# Reshaping a minibinder against shikimate kinase

The target was shikimate kinase from Bacteroidales, an enzyme of the pathway that supplies aromatic amino acids. The site combined one face of a helix, the strands beside it and a nearby loop.

Target sequence: MIISLIGFMAAGKTTMARGLSAKVGAPVIDTDAYIEEREGKTISEIFASEGGEAGFRRIEEECLEEILEKHISEHPETLEDMHRCTLILSLGGGIVITPGCRDLISRFTYCVYVKTDIDTIFERLSKDTGGRTLLENRGDTPLRDVIERLYREREPLYEALARTTV

Starting binder, a helical design of 72 residues: MSAREKFEELERLISSGEMSEEAVRLYRDLQSDPEFGKSLTWSQKYIFILLALKIAEWILRERRRRRRRRRQ

Computed backbone of the complex, before any changes:
């Protein structure tokens, strides 16, 4: 089986993925890192060259489909054996916006929401936005207001998609 | 019973092999508790995910068992 991790940016998905990998012996794929490697560009560069967020979301969906198709082909036991985790996916914070991505996640993975309250998210991102394009390209809008908007939009999607929240 | 107490009882039931409707009820209670995630360490979060996987597997096996019994 595949474990997928969803959650807001700075929620701790990377830390969770590493810890799960150590416990179950499965590799981790970070979809943002996969996208950057495949495109030969940072996510910021993809936003600039591929038509903004909409272009990035198309590439993100293509990459997710590619990862799942290849892994299941190479590890056919993945869909039939609930006892064995063969892959851990650390998913981008906005991947849940795309209906096609939600369908792929629900059909082919055991989805876990790594839930962190908005005050903790804001505290972490106030120290370092990590080069995140949606936060960096905010103009005069306060950082808290952008985070609150994105959190309100995405929180229901995380809750609806996840099989387990932690 | 607190969320911490429910989590400890759920872990006990699964570790002892006492999978039952009670284990499923404890799991669902924890998932519906708004304070649950806030009180867990990272180590406890990993454990809870693994317990959730065992619950999901048991539910699938119980559904197959109930279908066989109805065919008698």
């Amino acid at each position: 089986m595949i474990i997928s991790l969803i959650g807001f940016m700075a929620a701790g998905k990377t830390t969770m993925a590493r810890g799960l990998s150590a416990k179950v012996g499965a590799p981790v794929i970070d979809t943002d890192a996969y996208i950057e490697e495949r495109e030969g560009k940072t996510i910021s560069e993809i936003f600039a060259s591929e038509g903004g967020e909409a272009g990035f979301r198309r590439i993100e969906e293509e990459c997710l489909e590619e990862i799942l198709e290849k892994h299941i082909s190479e590890h056919p036991e993945t869909l039939e054996d609930m006892h064995r985790c063969t892959l851990i996916l650390s998913l981008g914070g906005g991947i849940v916006i795309t209906p096609g991505c939600r369908d792929l996640i629900s059909r082919f993975t055991y989805c876990v929401y790594v839930k962190t309250d908005i005050d903790t998210i804001f505290e972490r991102l106030s120290k370092d936005t990590g080069g995140r394009t949606l936060l960096e390209n905010r103009g005069d809008t306060p950082l808290r207001d952008v985070i609150e908007r994105l959190y309100r939009e995405r929180e229901p999607l995380y809750e609806a998609l996840a099989r387990t929240t932690v | 019973m607190s969320a911490r107490e429910k989590f400890e009882e759920l872990e006990r039931l699964i570790s002892s092999g006492e999978m039952s409707e009670e284990a499923v009820r404890l799991y669902r209670d924890l998932q519906s508790d708004p304070e649950f995630g806030k009180s867990l360490t990272w180590s406890q979060k990993y454990i809870f995910i693994l317990l959730a996987l065992k619950i999901a597997e048991w539910i699938l096996r119980e559904r197959r068992r109930r279908r066989r019994r109805r065919r008698q």

All structures and changes in binding described here were computational predictions, not experimental observations.

At the start, the binder's long fourth helix lay across the site, while its second helix met the target's end strand around Thr164. Each trial applied one or more swaps to the running best and was compared with it.

## The target's helix and neighbouring strands

Trial 1 made the swap Tyr46Leu, and predicted affinity fell sharply. This tyrosine, in the binder's fourth helix, had hydrogen-bonded to the backbone of target Thr15 and rested against Met16, Gly19, Leu20 and Lys23. Leucine is shorter and has no polar tip, which may have mattered, but the model could not place the variant reliably.

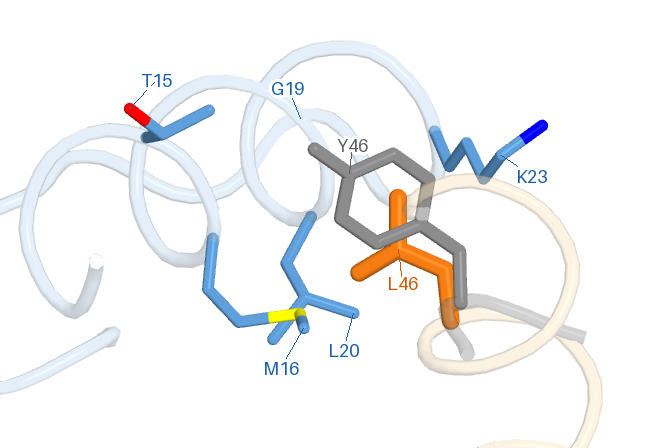
Tyr46Leu overlaid on the earlier pose, with the old side chain gray, the new one orange, and target Thr15, Met16, Gly19, Leu20 and Lys23 blue. Here and below, any dashes link polar atoms that lie close in one sampled model; a bond that most other predictions lack is treated as absent in the text.

In trial 2, Gly37Ala/Leu53Arg was predicted to be very harmful. Binder Gly37, in the third helix, had only grazed target Val166, whereas Leu53, in the fourth, had nestled against target Met1, Ile3 and Tyr110. A charge on that hydrophobic patch was the likelier problem, although the swaps were not separated and no dependable pose emerged.

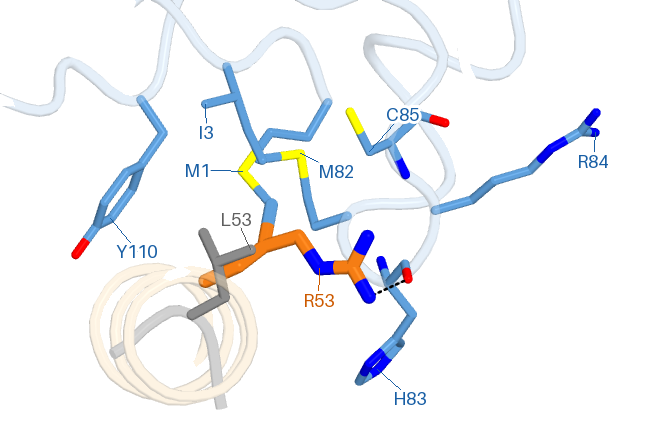
Leu53Arg near target Met1, Ile3, Met82 and Tyr110.

Phe36Tyr/Ala52Ile, in trial 3, left the design far less likely to bind, by the model. Binder Phe36 had made no lasting contact, and Ala52 had sat against target Thr164. A branched isoleucine may have been too bulky there, but with the binding mode uncertain, either swap could have been responsible.

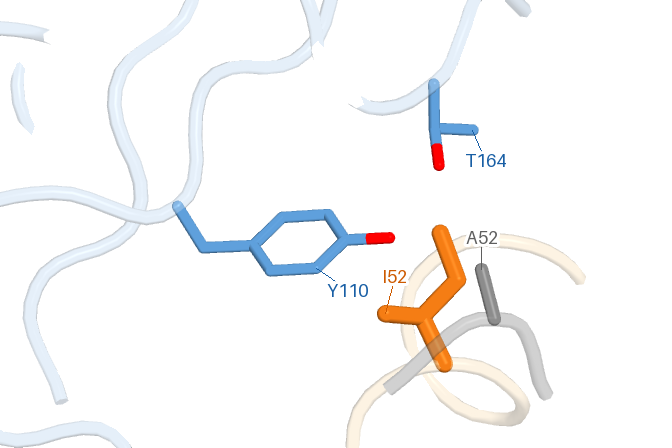
Ala52Ile beside target Tyr110 and Thr164.

Trial 4 combined Tyr27Lys/Trp42Phe/Phe48Met/Glu57Tyr, and predicted affinity fell. Binder Tyr27 had hydrogen-bonded to target Thr164 and the Arg163 backbone, and binder Glu57 to target His83. Binder Trp42 had covered target Gly12 and Met16, while Phe48 had leaned on target Thr164. Disrupted hydrogen bonds were one plausible cause, though the variant had no trustworthy pose to check.

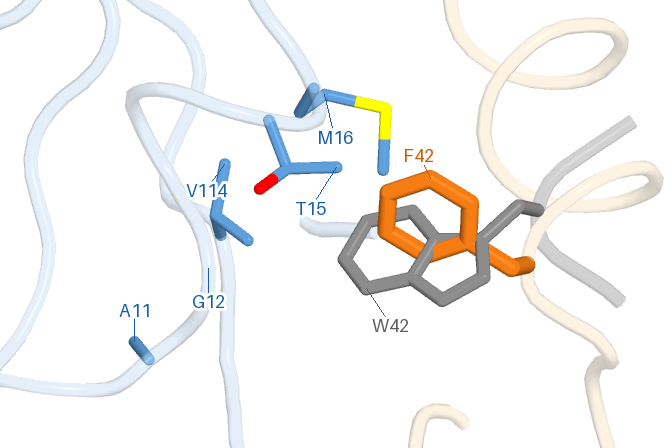
Trp42Phe near target Gly12, Thr15 and Met16.

Trial 5, Glu8Asp/Trp42Glu/Phe48Leu/Ala52Gly, was predicted to be harmless but brought no gain. Binder position 8 stayed off the interface, and Glu42 only brushed target Met16. Leu48 met target Val166 instead of Thr164, and Gly52 traded its contact with Thr164 for a backbone hydrogen bond to target Tyr110. Elsewhere, binder Tyr27 and Tyr46 lost their bonds to the target backbone, and Ile49 left target Met16. Gains and losses may have cancelled, and the starting design remained the running best.

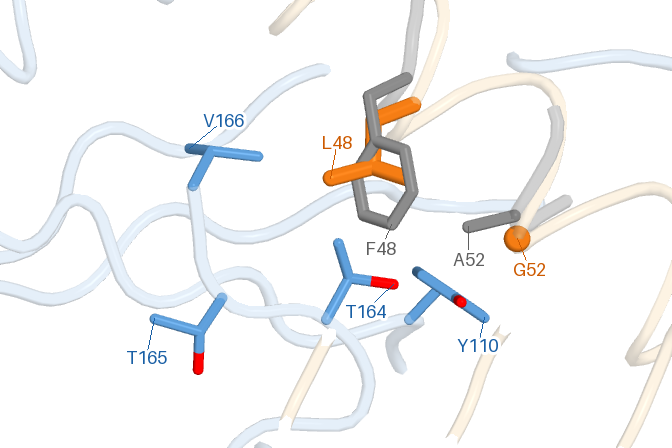
Phe48Leu and Ala52Gly with target Tyr110, Thr164, Thr165 and Val166.

## Around target Met16 and Lys23

With Tyr46Glu in trial 6, predicted affinity rose. Glutamate gave up the tyrosine's contacts with target Thr15 and Met16, but still lay along Gly19, Leu20 and Lys23, and it formed a salt bridge with that lysine. Binder Leu50 also settled against target Leu20, Lys23 and Val24. Given leucine's result at position 46, smaller size alone seemed a poor explanation, and pairing with the lysine's positive charge a better one. Glu46 was carried forward.

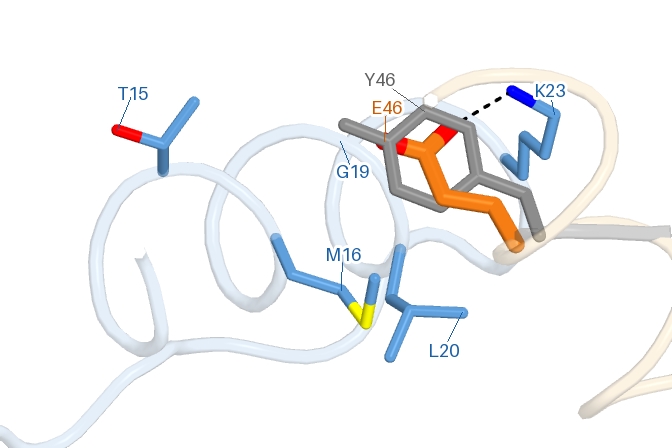
Tyr46Glu with target Thr15, Met16, Gly19, Leu20 and Lys23.

Trial 7 introduced Trp42Gly/Ser43Asp, which was predicted to be helpful. Binder Trp42 had touched target Gly12, Thr15 and Met16, and glycine kept none of these contacts. Binder Ser43 had scarcely reached target Lys23, but aspartate formed a salt bridge with it. The added charge pairing may have driven the gain, although neither swap was tested alone. The large aromatic ring was dispensable in this setting, and both swaps joined the running best.

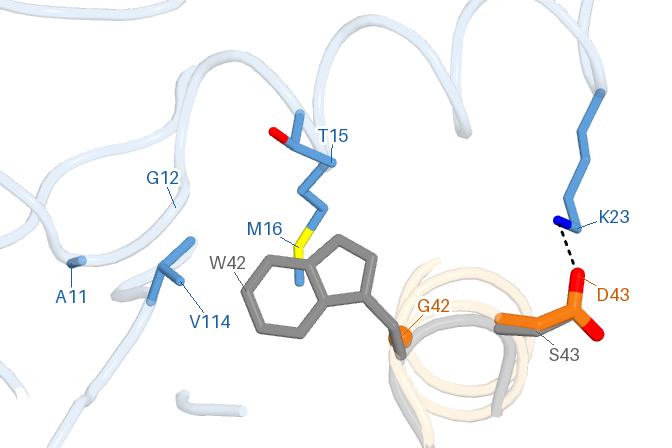
Trp42Gly and Ser43Asp near target Gly12, Thr15, Met16 and Lys23.

## The hydrophobic centre and the end strand

In trial 8, Ile49Val/Leu50Val/Leu53Ala/Leu60Pro made predicted affinity fall steeply. Binder Val49 retained target Leu20, Val112 and Val166 and added Ile3, but Val50 only skimmed target Leu20 and Val24. Ala53 kept just target Met1, and Pro60 lost target Met82. Binder Glu57 also lost its hydrogen bond to target His83. New contacts from binder Ile47 to target Lys23, and from Ala56 to target Tyr110, did not compensate. Shorter side chains probably loosened the fit, and proline may have distorted the helix.

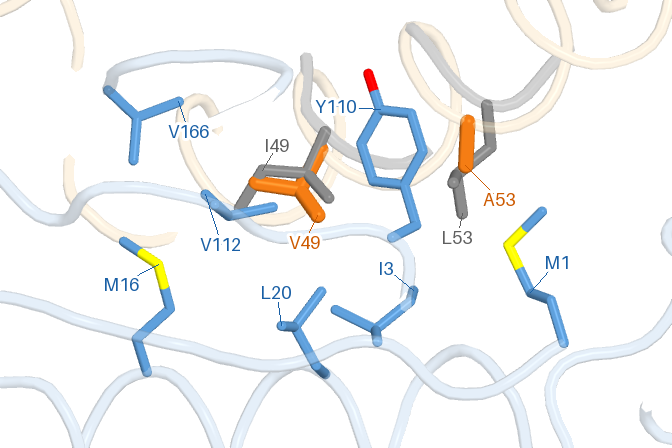
Ile49Val and Leu53Ala among target Met1, Ile3, Leu20, Tyr110, Val112 and Val166.

Gln31Leu, alone in trial 9, made the design much less likely to bind, by the model. From the binder's second helix, glutamine had pressed against target Thr164 and hydrogen-bonded to the backbone of Thr165. Leucine's side chain cannot make that bond, which probably explained why the model found no convincing arrangement.

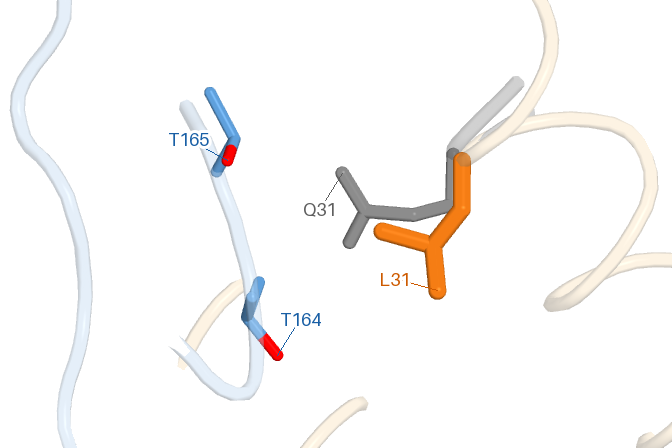
Gln31Leu overlaid on the earlier pose, beside target Thr164 and Thr165.

Trial 10 paired Lys45Met/Glu46Trp and was predicted to be strongly harmful. Binder Lys45 had stretched over target Met16 and Val166, and Glu46 had paired with target Lys23. Tryptophan removed the negative charge and added considerable bulk. The complex could not be modelled with confidence, however, and the methionine may have contributed.

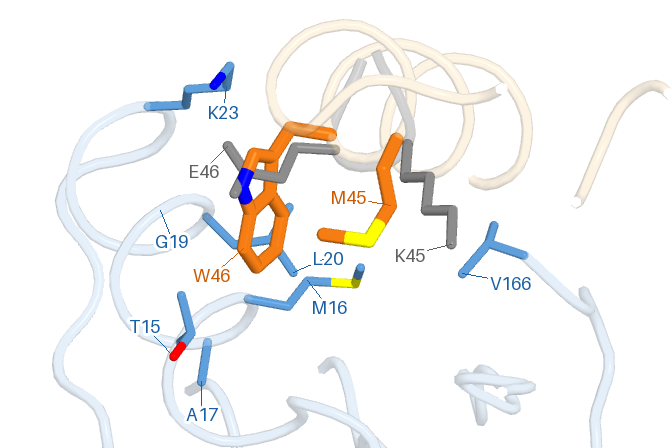
Glu46Trp and Lys45Met overlaid on the earlier pose, near target Met16, Leu20, Lys23 and Val166.

After Ile49Phe in trial 11, predicted affinity fell a long way. Binder Ile49 had fitted among target Leu20, Val112 and Val166, where helix met strands. Phenylalanine is also hydrophobic, so its larger, rigid ring was the probable obstacle, though its placement remained uncertain. The design from trial 7 stayed the running best.

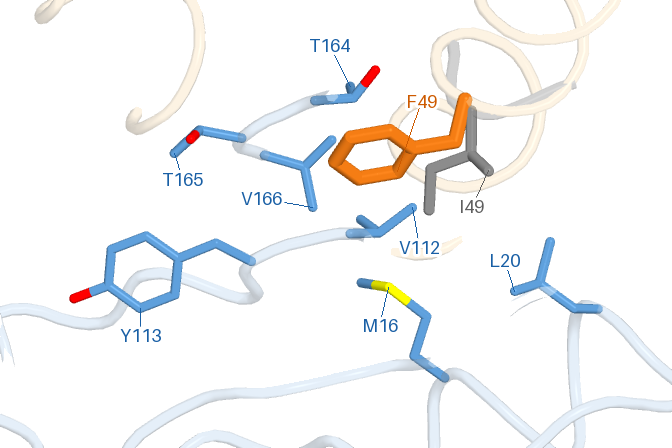
Ile49Phe overlaid on the earlier pose, among target Met16, Leu20, Val112 and Val166.

## The Met82 loop and the Tyr110 patch

Trial 12 tested Leu60Met, and predicted affinity held about level. Binder Leu60 had rested on target Met82, which the new methionine touched only lightly. This peripheral position seemed to tolerate a looser hydrophobic contact, but the swap was not kept.

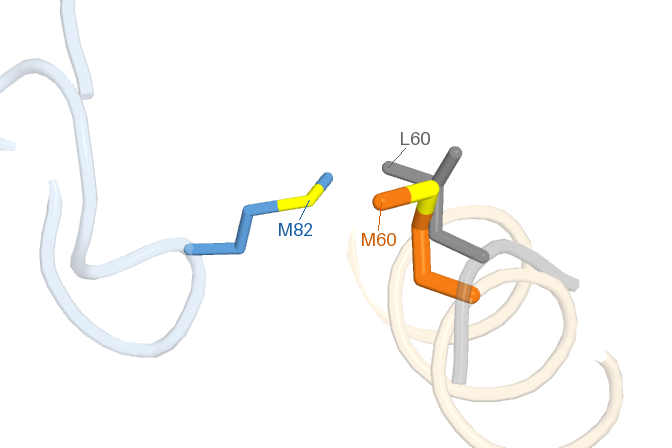
Leu60Met beside target Met82.

Leu53Ile, in trial 13, was predicted to be harmless, with no benefit, and was also set aside. Like leucine, isoleucine met target Met1, Ile3 and Tyr110, suggesting that the patch accepted either shape at this size.

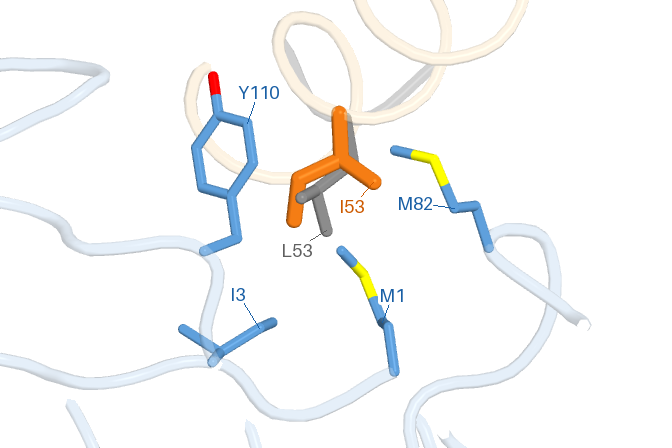
Leu53Ile with target Met1, Ile3, Met82 and Tyr110.

Trial 14, Gly37Leu/Gln44Glu/Leu53Ile/Lys54Arg, gave a design more likely to bind, by the model. Binder Leu37 made glancing contact with target Thr165, Ile53 kept the same partners, and neither Glu44 nor Arg54 engaged the target consistently. These contacts did not explain the gain, and Leu53Ile alone had been neutral. All four swaps entered the running best.

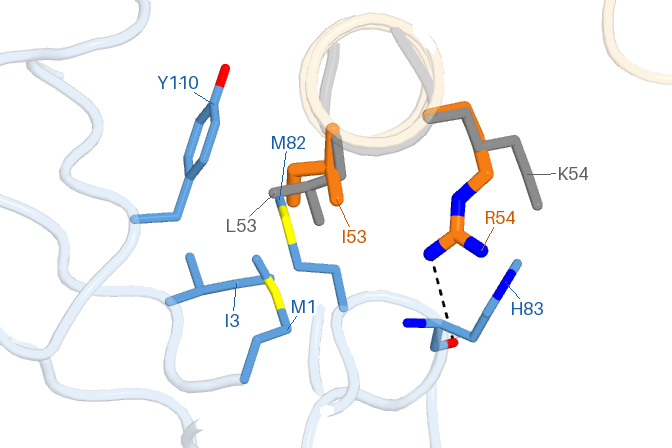
Leu53Ile and Lys54Arg near target Met1, Ile3, Met82, His83 and Tyr110.

## The binder's outer positions and the target's helix

With Glu11Tyr/Arg70Pro in trial 15, predicted affinity was essentially unchanged. These positions, in the binder's first helix and near the end of its fourth, had no stable target contact before or after. Binder Phe48 lost touch with target Val166 at no evident cost, and the swaps were not retained.

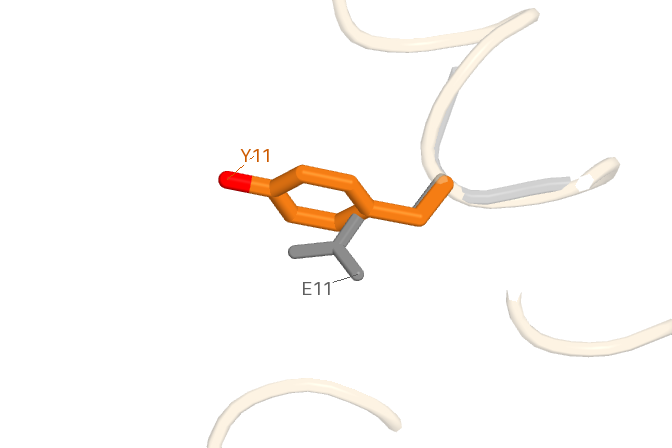
Glu11Tyr, with no target residue near enough to be drawn.

Trial 16 applied Glu46Tyr/Ile53Leu, which was predicted to be harmful. Binder Tyr46 regained target Met16 but could not form a salt bridge with Lys23. Binder Asp43 lost its own bridge to that lysine, and Leu50 withdrew from target Leu20 and Lys23. Position 53 kept its contacts and had accepted either residue earlier, so the loss of glutamate was the likely cause. Neither swap was kept.

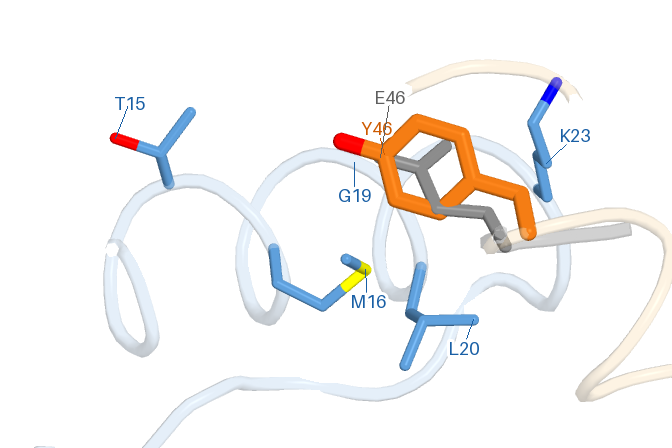
Glu46Tyr with target Thr15, Met16, Gly19, Leu20 and Lys23.

## The whole interface

The overall best came from trial 14 and carried Gly37Leu/Trp42Gly/Ser43Asp/Gln44Glu/Tyr46Glu/Leu53Ile/Lys54Arg. Its predicted affinity was far above that of the starting design, and its interface was modelled with confidence.

Final sequence: MSAREKFEELERLISSGEMSEEAVRLYRDLQSDPEFLKSLTGDEKEIFILLAIRIAEWILRERRRRRRRRRQ

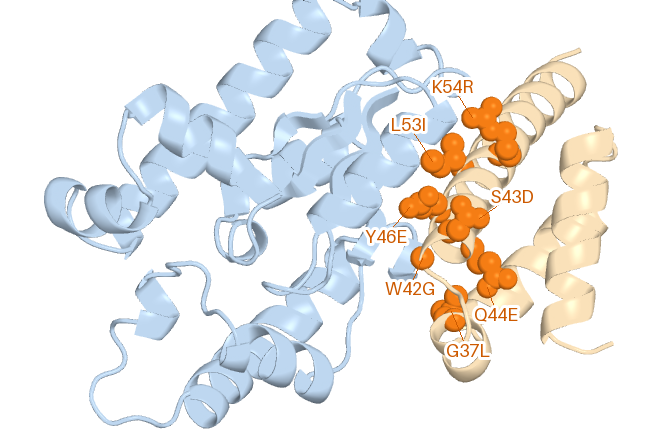
The final complex, with the target pale blue, the binder pale orange and the side chains that differ from the start as orange spheres.

The predictions favored acidic side chains facing target Lys23, most clearly binder Glu46 and probably Asp43. In the centre they favored medium-sized aliphatic residues: Ile49 among target Leu20, Val112 and Val166, Leu50 on the target helix, and leucine or isoleucine at 53 against target Met1, Ile3 and Tyr110. Along the end strand, they preferred a hydrogen-bonding Gln31 to leucine. Binder Tyr27 bonded to target Thr164, and binder Glu57 and Arg61 to target His83, although none of these was tested alone.

The model disfavored leucine at binder position 46 and phenylalanine at 49. Combined swaps also cautioned, less directly, against a charge at 53, bulk at 52, tryptophan at 46, and shortening the central side chains while placing proline in the contacting stretch of helix.